# A nanobody at the surface of At4g08455

The target was the BTB/POZ domain-containing protein At4g08455 from *Arabidopsis thaliana*.

Target sequence: MRCISCREEYLPRNAGTCKECYVEAGETEEELKREIDDLKAKVAFLRLSSSLDHGTSSTSRSFTDVVLIASEDNAGSPPIPAHKSVLVSRSPVFKAMLENEMEESLSGTIKISDVSYDALRTFVYYLYTAEACLDEQMACDLLVMSEKYQVKHLKSYCERFLVTKLSPDNSLMTYAFAHQHNAKHVLDAALSQIVENMDKLTKREEYMELVEKDPRLIVEIYEAYLSKQVNTAAGGTSTSKTS

Starting nanobody (VHH), numbered sequentially along the chain: EVQLVESGGGLVQPGGSLRLSCAASRFHFSLYAMYWVRQAPGKGLEWVSDIERDGSYTKYPDSVKGRFTISRDNAKNTLYLQMNSLRPEDTAVYYCAAGSYRPMSPTKQYFDYRGQGTLVTVSS

Structure prediction before any mutation:
Amino acid sequence: MRCISCREEYLPRNAGTCKECYVEAGETEEELKREIDDLKAKVAFLRLSSSLDHGTSSTSRSFTDVVLIASEDNAGSPPIPAHKSVLVSRSPVFKAMLENEMEESLSGTIKISDVSYDALRTFVYYLYTAEACLDEQMACDLLVMSEKYQVKHLKSYCERFLVTKLSPDNSLMTYAFAHQHNAKHVLDAALSQIVENMDKLTKREEYMELVEKDPRLIVEIYEAYLSKQVNTAAGGTSTSKTS
Amino acid sequence: EVQLVESGGGLVQPGGSLRLSCAASRFHFSLYAMYWVRQAPGKGLEWVSDIERDGSYTKYPDSVKGRFTISRDNAKNTLYLQMNSLRPEDTAVYYCAAGSYRPMSPTKQYFDYRGQGTLVTVSS
């Protein structure tokens, strides 16, 4: 029996790992567990989440100096109180807006006209906590906001979520979304799904819609499919596929 | 901070013409299908027209087909709507919007950006 980690032969005791690799993996696991606990403690120290439970009134947010207003909905969306220092530290766009004595800096009000209240509230919560409750709709909304306000951590967070939700059923529209937003991680994952399921996807309603709406995306997909077929037919996988 | 700004609205008599413009900034205009939508007083949003990223395909509902023409200039980041043979029922606030693809609902149209609108009034 060969060790799956170091490939040395051994007596079958530890499910395909030798004793030395098993002990080393255990020591590494314990070191990683300690590192995780230390990072959790650091995060708990740095988080502002208890003051942001939003179940508390705006009066529980001491020393807020700016409000954000979602104006996509009818008038009456509640203002979201925040701290300029948090917005500036998380977003170069808010930094430029608030440090250059623009209308928003002087008035203490930031109106955002193309976002729902729920998306804006979730976005602000993320700026304070690095957490968001996501579904596919919210992940797309926050990914767009992450681009508008240049919040790279949030974009990566939303991309990882969308990859976990990827399926043959949503791969075409996920690809189209990722293409619009230069979301490379999601784009690459969706393209792989599409190429592997090409025969099934050409029969879907969304395929026909893309052919009519944006045929250049279909051409790009087909070029990727053909490139994969050529490489497979050549039987030559080279180690030079490193980019 | 507004990424889409409409202009060209105004008062016009029935049978008249207007040309709306929409200036885009601070996003990748050429990657978006662009839309005109309108909202008549007391009513919801109504789709008026859309145009592909490169301008090669346009769509219209029957209510405006033959009278309205959508166009775009990607070099100037500008969307246009030529409205001819205007009728009183065309009175509305007209918005330009950037269409988004979404994984969860391929048939529902989402917009990443929408302007504040320009008023078109058609009355004698």

All structures and effects on binding were computed, and none was tested experimentally.

## CDR3 and the target helices

The M104Y mutant was compared with the starting binder, the first baseline, and its predicted binding was far worse. In CDR3, M104 had rested against target E136 and Q137. With tyrosine there, the complex could not be modeled reliably, leaving no new contacts to explain the loss.

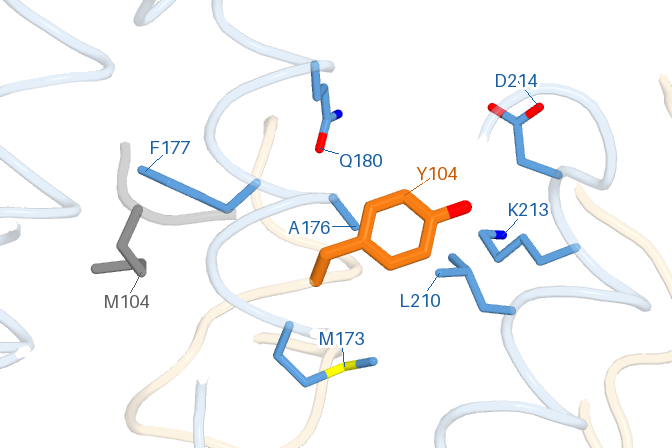
M104Y, with the old binder overlaid on the new pose, the old side chain in gray, the new one in orange and target residues including F177, Q180 and D214 in blue. The close-ups each come from a single predicted structure, whose polar contacts are dashed; a bond that most other predictions lack is treated as absent in the text.

For Y110N, the predicted outcome was a large loss of affinity. Binder Y110 had both packed against target Q137 and hydrogen-bonded to it, whereas the mutant had no dependable binding mode. Asparagine can form hydrogen bonds too, but probably lacked the reach and surface of the ring.

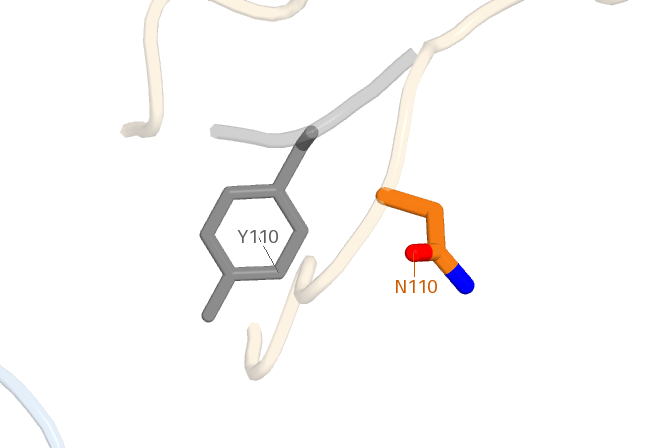
Y110N, with the old binder overlaid on the new pose and no target residue near enough to draw.

With M104F, the binder was predicted to be tighter than the baseline. F104 kept target E136 and exchanged Q137 for C140, L162, K165 and N170. Next door, binder P103 gained target M173 and F177, although binder Y101 and Y113 lost their packing on M173 and K148, respectively. The ring seemed to fill this partly nonpolar site better than methionine, and the contrast with M104Y suggested that one hydroxyl could matter greatly. M104F became the baseline.

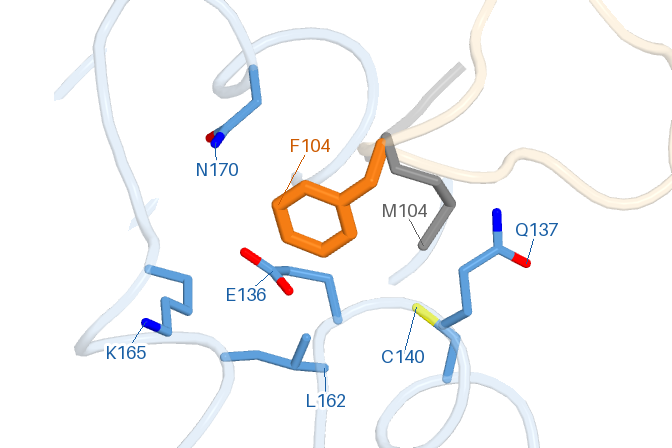
M104F among target E136, Q137, C140, L162, K165 and N170.

If the binder also carried F111D, its affinity was expected to fall sharply. Binder F111 had made no steady target contact, yet the mutant could not be placed with confidence. Direct contacts did not explain this; perhaps the ring supported the shape of CDR3 in a way that a small, charged side chain could not.

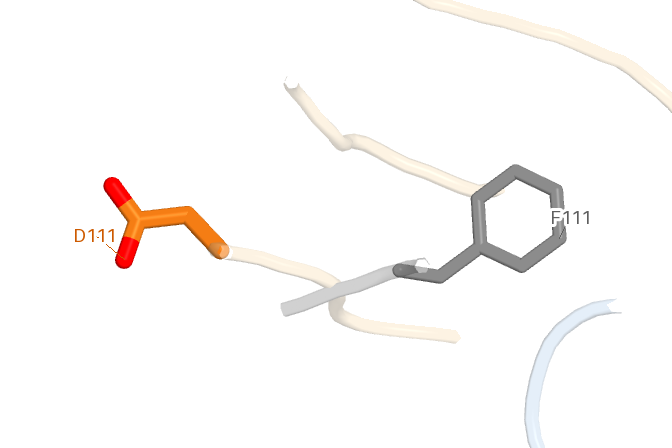
F111D, with the old binder overlaid on the new pose and no target residue within drawing range.

The D112T form was predicted to grip the target far less tightly. Binder D112 had lain against target V144 and hydrogen-bonded to H181, and no reliable complex emerged with threonine. A neutral, branched side chain was probably a poor substitute for the carboxylate.

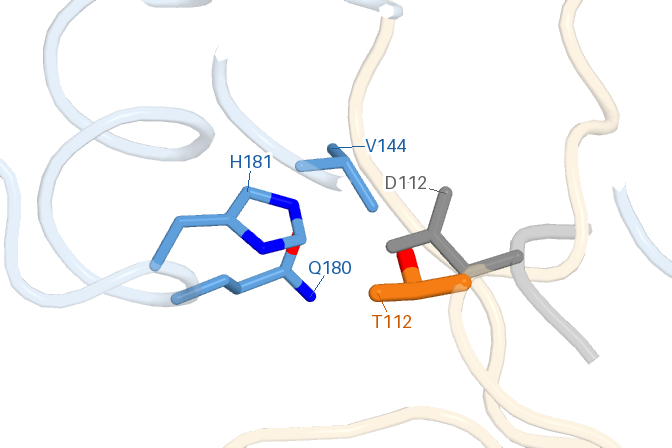
D112T beside target V144, Q180 and H181.

In the R102W mutant, the modeled association was much weaker than in the baseline. Binder R102 had packed against target C140 and F177 while forming a salt bridge with D141. Tryptophan left the binding mode uncertain, plausibly because it replaced a flexible, charged chain with a bulky, neutral ring.

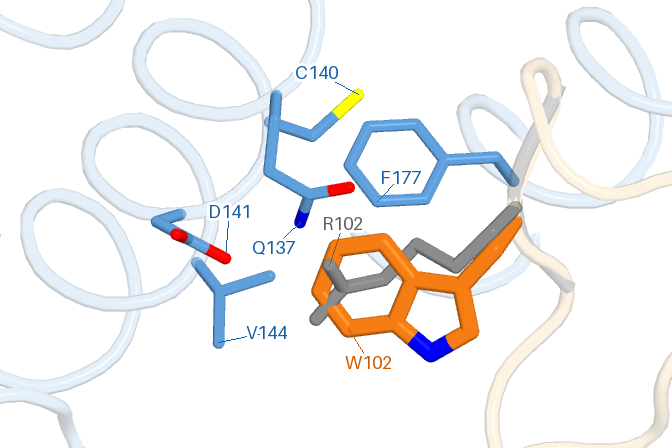
R102W beside target C140, D141 and F177.

## CDR2 and its neighbors around target K213

E52G was judged to have better predicted binding than the baseline. In CDR2, E52 had packed against target K213 but held its negative charge close to D214. Glycine only grazed K213, while binder D50 gained a salt bridge to that lysine and binder Y57 packed against it. Binder Q109 lost its hydrogen bond to K213, and Y101 regained target M173. Relief of repulsion, perhaps with more room for the lysine, was the likely benefit. E52G joined M104F in the baseline.

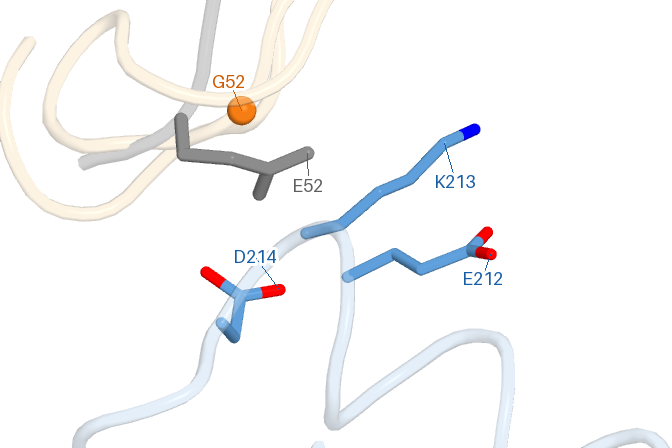
E52G facing target E212, K213 and D214.

For R53S/P103L/D112H, the prediction was a steep loss of affinity. Binder R53 had formed a salt bridge with target D214 and a backbone hydrogen bond with K213. P103 had nestled against target C140, M173, T174 and F177, and D112 had hydrogen-bonded to target H181. The mutant gave no trustworthy pose, and the loss could not be assigned to one mutation.

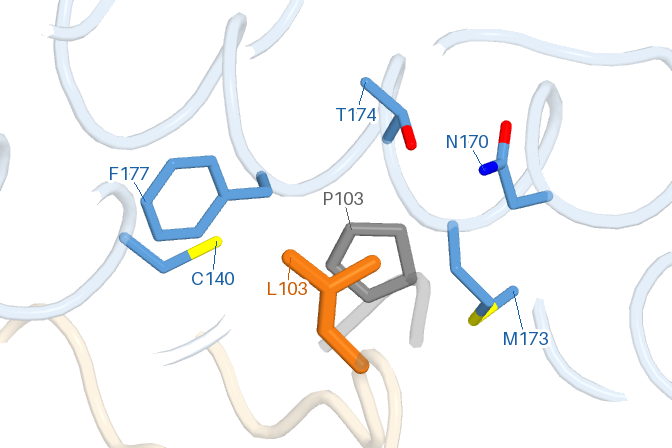
P103L among target C140, M173, T174 and F177.

Y35W/D50Q/D54M left the binder roughly on par with the baseline in predicted affinity. Binder Y35 and D50 had offered target K213 a hydrogen bond and a salt bridge, and both disappeared; position 54 had no steady contact before or after. New contacts, including binder Y101 with target L217 and binder D112 with target K148, may have compensated. The mutations were not kept.

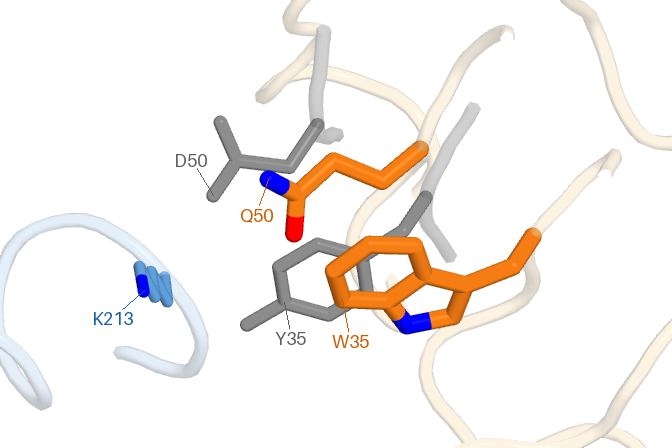
Y35W/D50Q near target K213.

With Y57D/Y101W, affinity was expected to drop steeply. Binder Y57 had hydrogen-bonded to target E212 and packed against E212 and K213, whereas D57 set a like charge beside E212. In CDR3, W101 retained much of the tyrosine's packing but lost its hydrogen bond to target D214. Binder R53 also came near the like-charged target R216. Either mutation could have been responsible, and a new salt bridge from binder K59 to E212 was evidently too little to compensate.

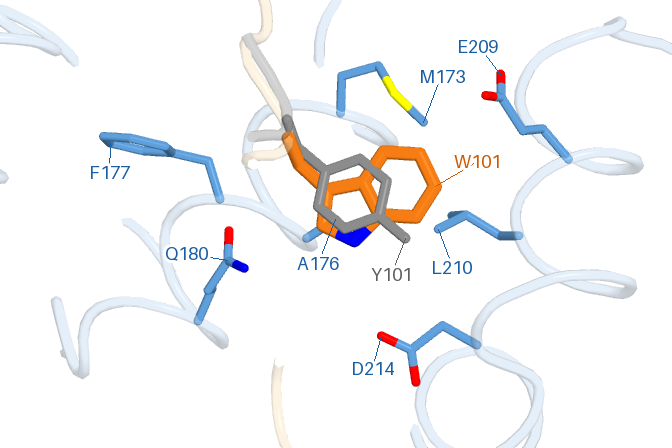
Y101W among target M173, F177, Q180, L210 and D214.

## Contacts across the three CDRs

The L31K/D50E/R53Q form was predicted to grip the target more tightly. In CDR1, L31 had merely brushed target Q180. K31 packed against target H179 and Q180 and hydrogen-bonded to the H179 backbone, to N182 and, through its own backbone, to Q180. E50 preserved the salt bridge with target K213, while Q53 kept the backbone bond to K213 and traded the D214 salt bridge for a hydrogen bond. The lysine's polar network was a plausible source of the gain, but no mutant isolated it. All three mutations entered the baseline.

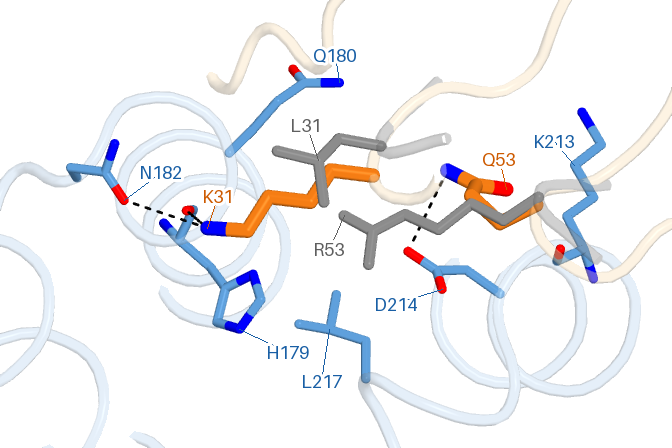
L31K/R53Q with target H179, Q180, N182, K213 and D214.

In the Y57K mutant, computed binding was about as strong as in the baseline. K57 still lay against target E212 but lost the tyrosine's contact with K213. Binder A33 now packed against K213 and binder K59 formed a salt bridge with E212, possibly balancing the loss. The baseline kept Y57.

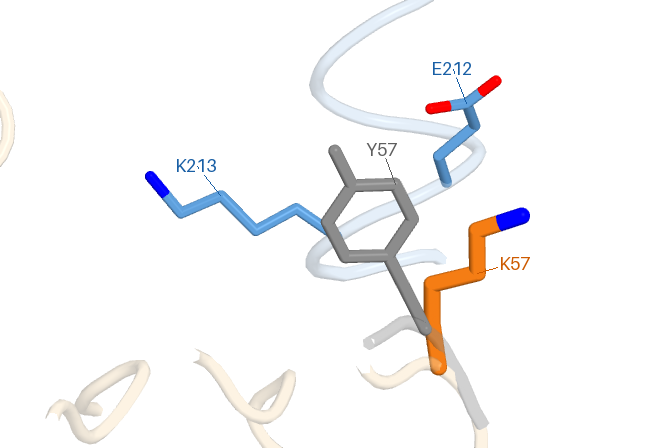
Y57K beside target E212 and K213.

S100N/R102M/F104Y was judged worse than the baseline in predicted binding. Binder position 100 made only glancing contacts either way. Binder M102 still packed against target C140 and F177 but could not form the D141 salt bridge. Y104 hydrogen-bonded to target N170 while losing L162 and K165, and binder Y110 lost its hydrogen bond to target Q137. The missing charge and altered ring packing were both credible causes, and the baseline stood.

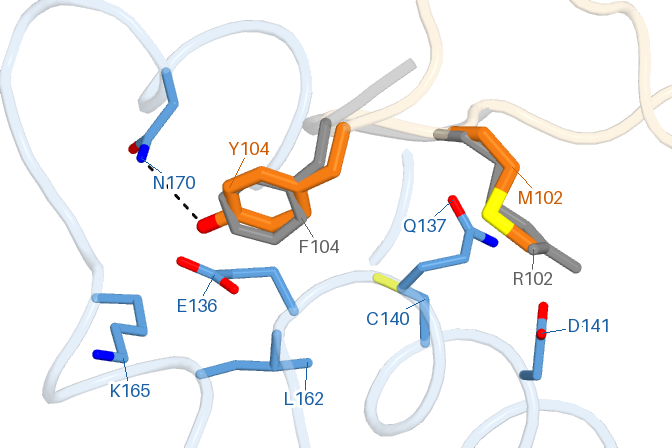
R102M/F104Y with target C140, D141, L162, K165 and N170.

For G52D/S56T/Y57V, the predicted outcome was a large loss of affinity. D52 only skimmed target E212 and K213, T56 lost the serine's faint contact with E212, and V57 gave up the tyrosine's packing. Binder K31 and Q53 also lost their backbone hydrogen bonds to target Q180 and K213, respectively. Returning an acid to this acidic patch may have hurt, as may shortening residue 57, but the effects could not be separated.

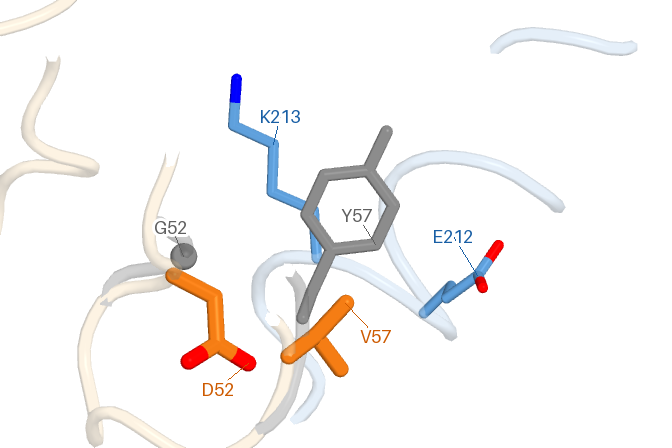
G52D/Y57V facing target E212 and K213.

## The whole interface

The best design overall carried L31K/D50E/E52G/R53Q/M104F. Its interface was modeled with confidence, and its predicted binding was far better than that of the start.

Final sequence: EVQLVESGGGLVQPGGSLRLSCAASRFHFSKYAMYWVRQAPGKGLEWVSEIGQDGSYTKYPDSVKGRFTISRDNAKNTLYLQMNSLRPEDTAVYYCAAGSYRPFSPTKQYFDYRGQGTLVTVSS

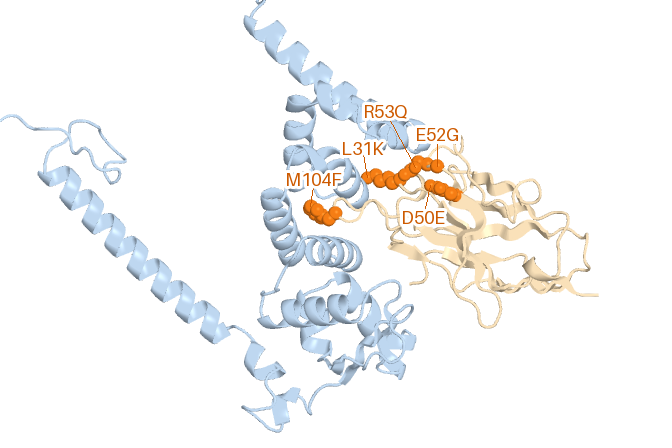
The final complex, with the target in pale blue, the binder in pale orange and the side chains that differ from the start as orange spheres.

The predictions favored a binder anchored by CDR3. Y101 lay on the target's nonpolar M173, A176, F177 and L210 while hydrogen-bonding to D214. R102 supplied a positive charge for target D141, P103 fitted compactly beside it, and F104 placed a nonpolar ring against target C140 and L162. Tyrosine at 110 and aspartate at 112 provided hydrogen bonds to target Q137 and H181, and F111 appeared worth preserving even without a steady contact.

Outside CDR3, the predictions favored glycine at binder position 52 and, as a group, K31, E50 and Q53 for the target's polar patches around Q180 and K213. Position 57 accepted tyrosine or lysine, both long enough to pack against target E212. The predictions argued against tyrosine at 104, tryptophan at 102, small polar replacements for the rings at 110 and 111, and threonine at 112. They also disfavored acids at binder position 52 and, less certainly, 57, where the target already presented the negative charges of E212 and D214.